# A minibinder against a Salinicoccus cupin

The starting design is a 90-residue minibinder that lays its second strand along a strand of a cupin domain-containing protein from Salinicoccus. Its helix covers a neighboring loop, and further strands rest against the target's sheet.

Target sequence: MKIYSFKKSEGEKISDFNSNFSLSKILRTKEMAQIGCFYLEENGVIGSHEASVPQILLVVSGEGSVQSSTTERVPIETGDAVFWEKGEEYETFSATGMTAIVIESPEIEPDEYMSLKRNI

Starting design: MKKKKKKKKKEFIEIYLAQNENGLLLLLVVPGENEVDEELIKELAAKLMKEADSSSEDENALVIFLVKPNEEGGFVVEEIQIIELEEEEQ

Folding the sequences together gives this model.
Amino acid sequence: MKIYSFKKSEGEKISDFNSNFSLSKILRTKEMAQIGCFYLEENGVIGSHEASVPQILLVVSGEGSVQSSTTERVPIETGDAVFWEKGEEYETFSATGMTAIVIESPEIEPDEYMSLKRNI
Amino acid sequence: MKKKKKKKKKEFIEIYLAQNENGLLLLLVVPGENEVDEELIKELAAKLMKEADSSSEDENALVIFLVKPNEEGGFVVEEIQIIELEEEEQ
């Protein structure tokens, strides 16, 4: 399990076109990708399960924690991306609520574009 | 020696995230057969950010855009999904 950062400070500042925003490249894949969004309410849990393909979870609102079968619980917050390889077993929890994007693809290399925050 | 022509026949998907200071997020999903001009991506992101920001009263939103390059060197938006990011104060 690896944790990356996509916080605004990590992106490229775009000042052209009468604009002010941050742009980040998240990933590239040569395979199909599925993109979903999930909401964890207060005390919400996604129970322990195995990643059937590589997947990355982008925390876009709120905070929570993740735990794999081989690790201690790791806090995550808005701007964190969590990457799992195929076959990793993990659980996701939020005491206060969290919204995240999940991107699944047979081929994901987060190191290509995002800064590694933790390798667990 | 063979002529170098465009040999890339494999499609790929690039995913970008744009964020402004107001909490608006755009996820740009860009499938393509060729390398995408990064300057065009920046221009597209700026256009979509302005349109999404002016259309929404809620600063906390995620907008997902599926875009494709067109034959004229621009982009066509094929699909839009809007996800409100809830931060309840009540």

All structures and shifts in binding here come from a computational model's assessment of predicted interfaces, not from measurement. Each step alters the working design, the best so far. Residues belong to the binder unless marked as the target's.

## The paired strand and the helix

What do Ile13Thr, Leu25Gln and Leu62Phe do to the starting design? Predicted binding is essentially unchanged, so they are not kept. Position 13 holds target Thr29 through a backbone hydrogen bond, which threonine preserves. Gln25 trades packing on target Val60 for a bond to its backbone, while Phe62 adds packing there, possibly compensating.

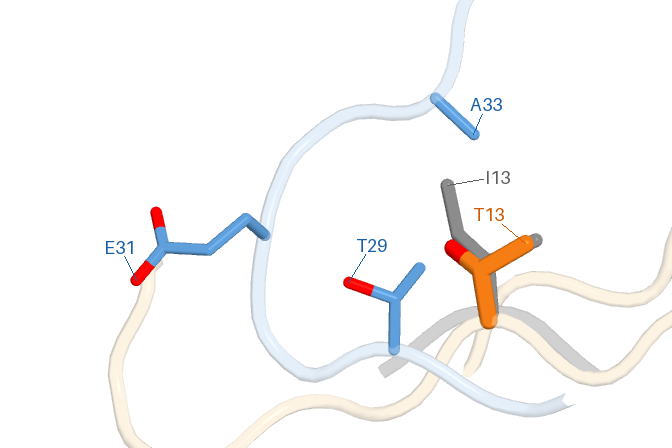
Ile13Thr beside target Thr29, Glu31 and Ala33, with the old side chain gray, the new one orange and target residues blue. Dashes in these pictures mark polar contacts in a single prediction; some don't hold up in repeat predictions, and the text doesn't count them.

How do Ile15Phe, Glu38Pro and Glu39Asp fare? The variant ranks about level and is set aside. Phe15 keeps the strand pairing, exchanging side-chain contact with target Ile26 for target Ala33 and Ile35, so this nonpolar patch seems to accept a ring. On the helix, Asp39 avoids the like charge of target Asp16, without net benefit.

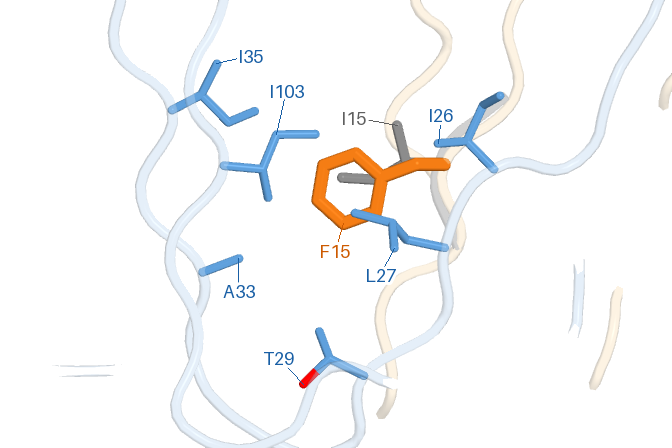
Ile15Phe among target Ile26, Leu27, Ala33, Ile35 and Ile103.

What follows from Glu39Arg, Glu43His and Glu86Asp? The modelled interface holds steady, and the working design stays. Arg39 removes a likely repulsion from target Asp16 but finds no lasting partner. His43 rests on target Phe17, as the glutamate does.

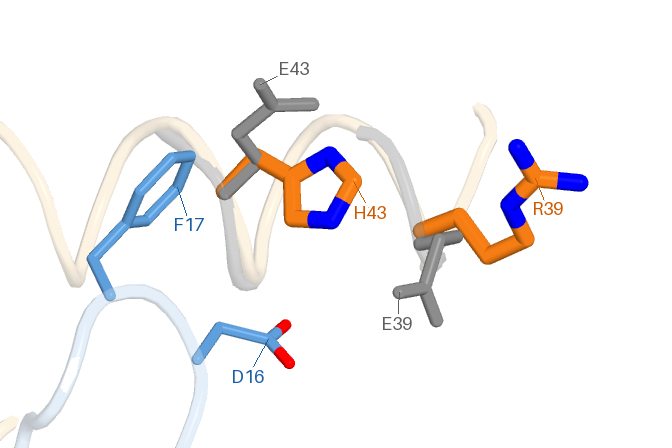
Glu43His and Glu39Arg near target Asp16 and Phe17.

Where do Tyr16Asp, Leu85Val and Glu87Gln place the design? It ranks lower. Asp16 still meets target Lys25, and Val85 still meets target Ser61 and Thr99, but Glu14 loses target Arg28. The smaller side chains may bury less surface, even though aspartate offers the lysine an opposite charge.

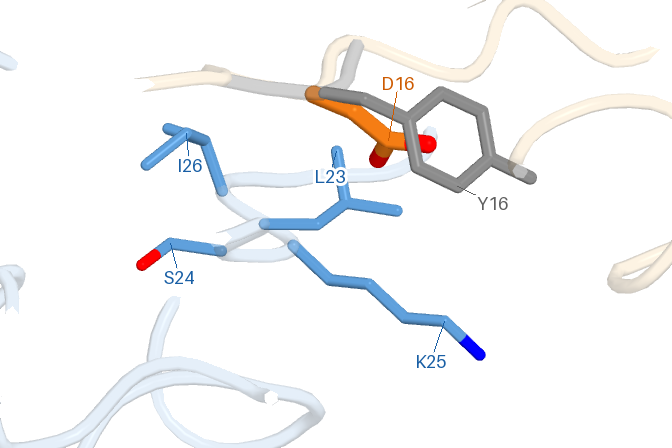
Tyr16Asp alongside target Leu23, Ser24, Lys25 and Ile26.

What is the effect of Ile15Gln, Glu39Asp and Leu85Asn? Predicted binding is sharply reduced, and the variant cannot be placed reliably. In the working design, Ile15 lies against target Ile26, Leu27 and Ile103. Amides there and at loop position 85 plausibly weaken two hydrophobic contacts at once.

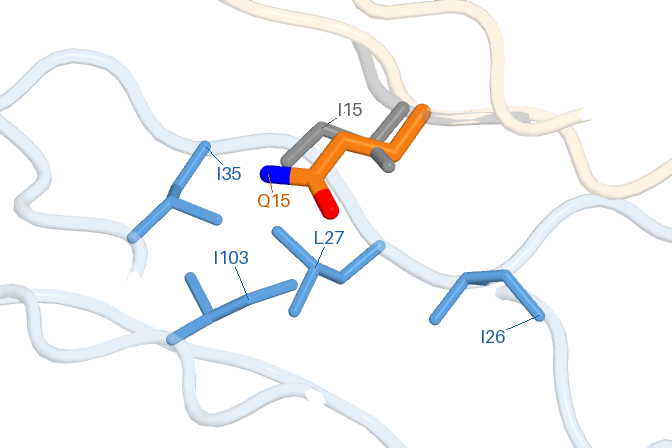
Ile15Gln with target Ile26, Leu27, Ile35 and Ile103.

What if Ile15Gln comes with Leu17Phe and Ala45Leu? The result is a poorer predicted binder. Phe17 gains target Val60 and Leu45 gains target Leu23, but Gln15 stops packing against target Ile26, and Gln19 loses its bond to target Phe6. The extra packing may not repay the cost of burying a polar group.

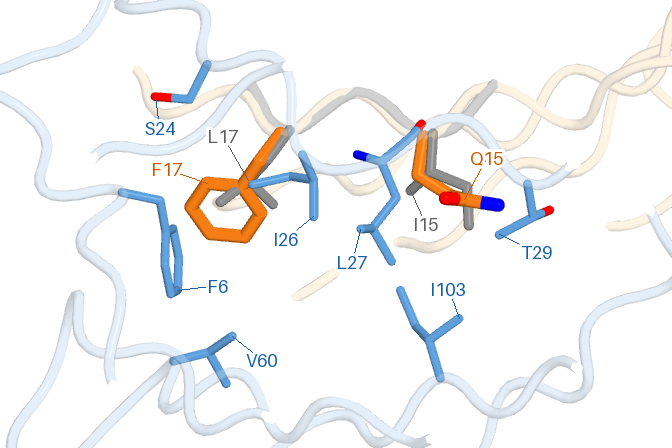
Ile15Gln and Leu17Phe amid target Phe6, Ile26, Leu27, Val60 and Ile103.

How does the design respond to Gln19Ile, Val29Ala and Glu39Asp? The modelled interface deteriorates. Ile19 remains paired with target Ser22, but its side chain cannot hydrogen-bond to the backbone of target Phe6. On the third strand, Ala29 hardly reaches target Ile35. Either loss could matter.

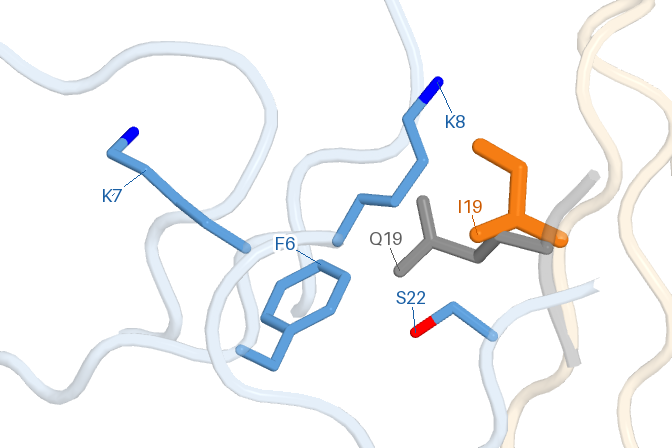
Gln19Ile near target Phe6, Lys7, Lys8 and Ser22.

## Around target Phe21 and Arg28

What comes of Val29Glu, Ile41Glu and Met49Arg? The variant is far inferior by the score, with no dependable placement. Val29 ordinarily covers target Ile35, while on the helix Met49 covers target Phe21 and Ile41 grazes target Leu23. Charges in these nonpolar spots would probably be costly to strip of water.

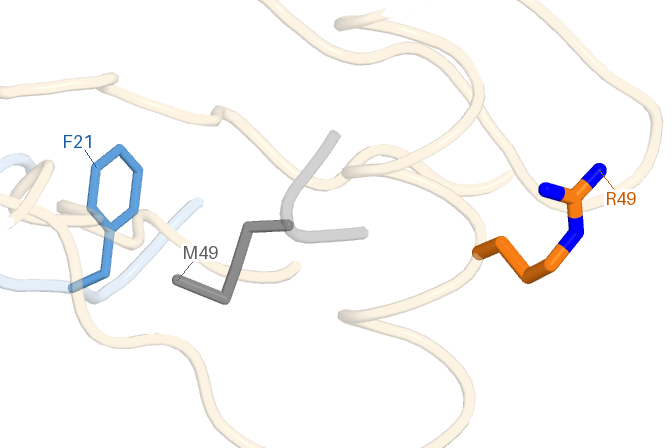
Met49Arg beside target Phe21, with the variant overlaid on the earlier design's pose.

How do Glu14Leu, Ala18Trp and Leu25Met compare with the working design? They rank much lower, leaving the binding arrangement uncertain. Ala18 shares target Phe21 with several helix residues, so tryptophan may overcrowd the site, though this step cannot separate the three changes.

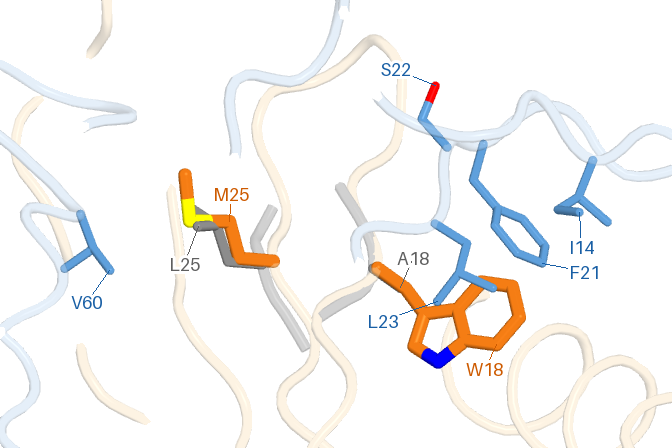
Ala18Trp and Leu25Met with target Ile14, Phe21, Leu23 and Val60.

What about Glu11Phe, Phe12Arg and Ala18His? Predicted binding falls steeply, and no trustworthy pose emerges. Phe12 normally lies against target Arg28 and Lys30, where arginine could be repelled. Histidine also brings bulk and polarity to position 18.

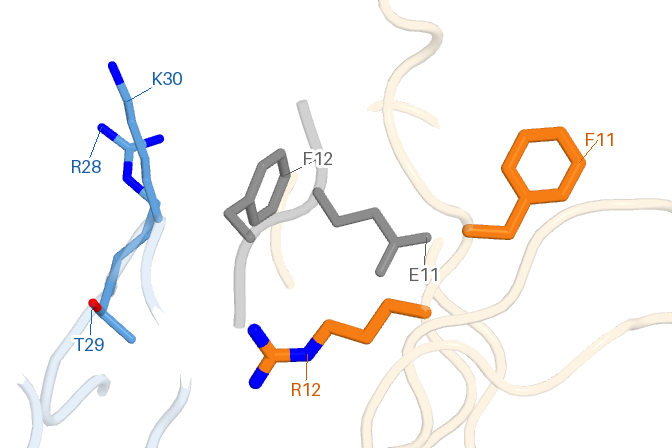
Phe12Arg and Glu11Phe by target Arg28, Thr29 and Lys30, with the variant overlaid on the earlier design's pose.

Where do Ala18Leu, Val29Asn and Leu85Glu lead? They give a poorer predicted binder. Leu18 is accommodated, touching target Phe21 and Leu23. However, Asn29 lets go of target Ile35, and Glu85 leaves target Ser61 and Thr99. These polar replacements likely cost more than the added packing returns.

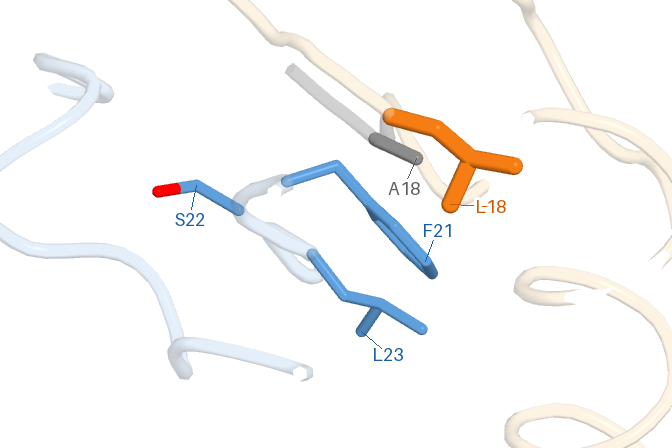
Ala18Leu next to target Phe21, Ser22 and Leu23.

## The binder's first and second strands

What happens with Lys4Phe, Ile13Met and Tyr16Phe? The modelled interface improves, and this becomes the working design. Met13 keeps the backbone bond to target Thr29, Phe16 stays on target Lys25, and Phe4 has no stable partner. Elsewhere, Glu86 gains a backbone hydrogen bond to target Ser61. The contacts do not reveal which change helps.

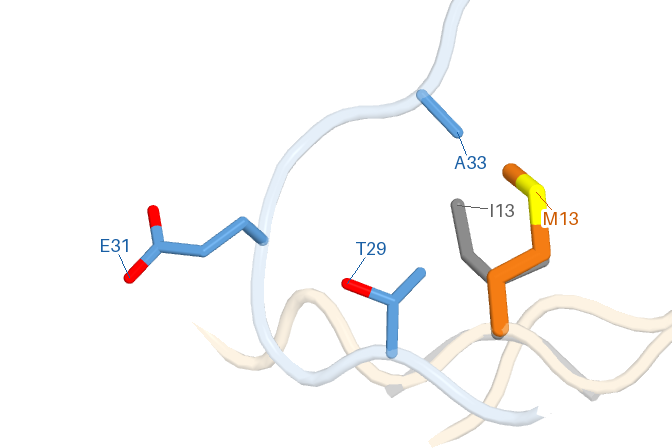
Ile13Met near target Thr29, Glu31 and Ala33.

What do Met1Gly, Lys8Ile and Lys10Ala do on that background? Predicted binding is improved, and all three are carried forward. The first strand now pairs with the target: Ile8, Lys6 and Phe4 form backbone bonds to target Ala33, Ile35 and Cys37, respectively. Phe4 also settles against target Gly36. Isoleucine favors strands, and fewer lysines mean less self-repulsion, which together may help this segment lie in place.

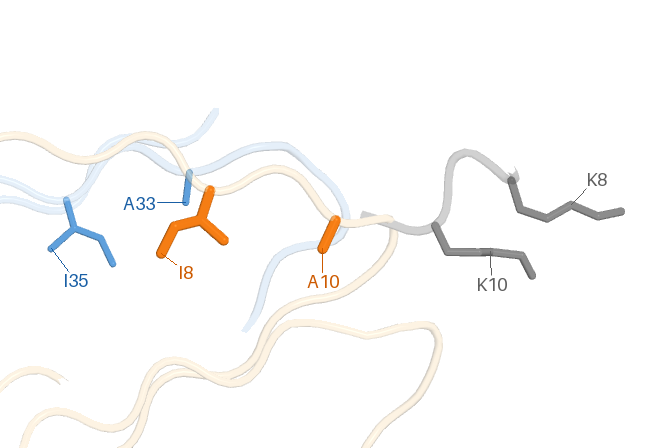
Lys10Ala and Lys8Ile with target Ala33 and Ile35, the old binder overlaid on the new pose.

How do Phe16Tyr, Glu35Gln and Gln90Ser turn out? The variant is inferior by the score. Tyr16 still contacts target Lys25, but neutral Gln35 gives up the working design's loop salt bridge to target Arg28. The restored hydroxyl or the missing charge could be responsible; position 90 has no steady contact either way.

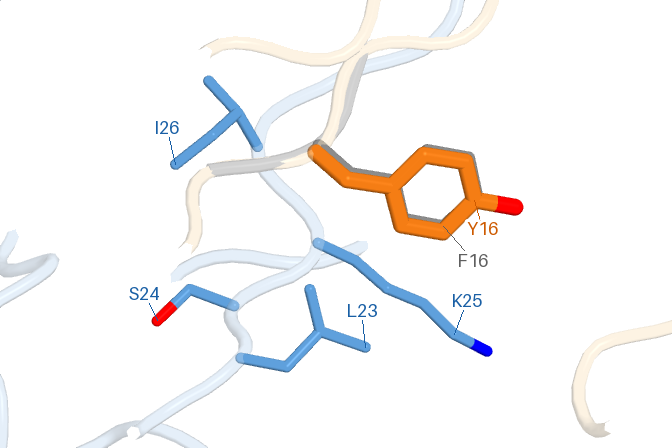
Phe16Tyr alongside target Leu23, Ser24, Lys25 and Ile26.

## The sheet face around target Val60

What results from Leu17Met, Glu35Pro and Glu89Asn? Predicted binding is about the same, and the working design stands. Flexible, nonpolar Met17 reproduces leucine's contacts with target Phe6 and Ile26. The salt bridge to target Arg28 disappears here too, suggesting that it is dispensable and that Tyr16 may explain the previous step.

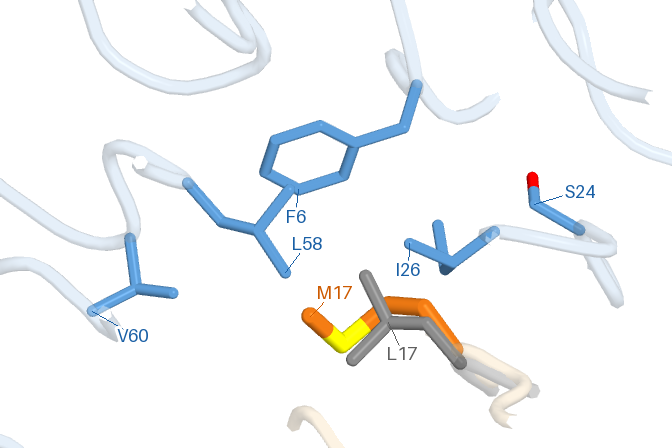
Leu17Met among target Phe6, Ser24, Ile26, Leu58 and Val60.

How does the design take Lys9Arg, Leu27Tyr and Glu39Asp? The modelled interface deteriorates greatly. Arg9 keeps contact with target Met32, and position 39 loses only a glancing touch. Leu27 merely brushes target Ile35 and Ile101, whereas Tyr27 presses against target Val60 and Ile101. A large, hydroxyl-tipped ring may fit poorly between these nonpolar sheets, although the contacts alone do not explain so large a drop.

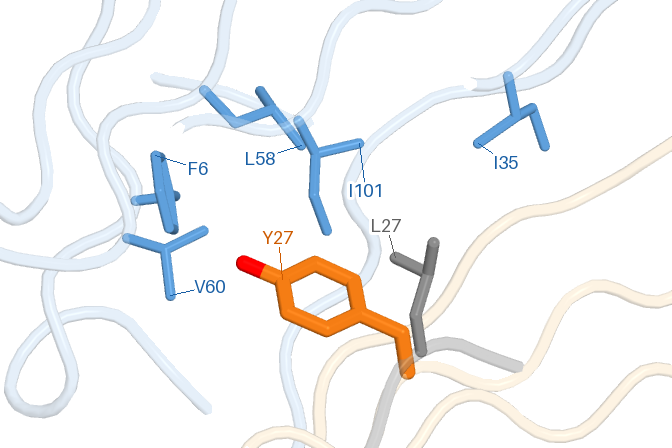
Leu27Tyr facing target Phe6, Ile35, Leu58, Val60 and Ile101.

## The whole interface

The best design carries Met1Gly, Lys4Phe, Lys8Ile, Lys10Ala, Ile13Met and Tyr16Phe. It is a better predicted binder than the start, with a confidently modelled interface.

Final design: GKKFKKKIKAEFMEIFLAQNENGLLLLLVVPGENEVDEELIKELAAKLMKEADSSSEDENALVIFLVKPNEEGGFVVEEIQIIELEEEEQ

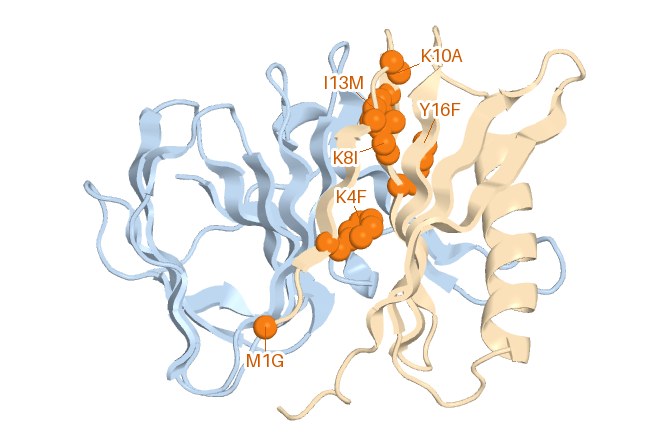
The final complex, with the target pale blue, the binder pale orange and side chains that differ from the start as orange spheres.

The predictions favor backbone pairing along two edges: binder positions 2 to 8 with target Tyr39 to Ala33, and positions 13 to 19 with target Thr29 to Ser22. Side-chain preferences are inferred, since the changes come in groups. They point to a first strand with fewer lysines, nonpolar residues at 15 and 17, phenylalanine at 12 and 16, and a hydrogen-bonding glutamine at 19. They also favor hydrophobic cover for target Phe21 from Ala18 and helix positions 45, 46 and 49, with Val29 on target Ile35 and Leu85 by target Ser61 and Thr99.

Designs rank lower when they carry polar or charged residues at 15, 29, 49 or 85, smaller ones at 16, 29 or 85, arginine at 12, or bulky rings at 18 or 27. Adjusting the charge at 39 brings no evident predicted gain.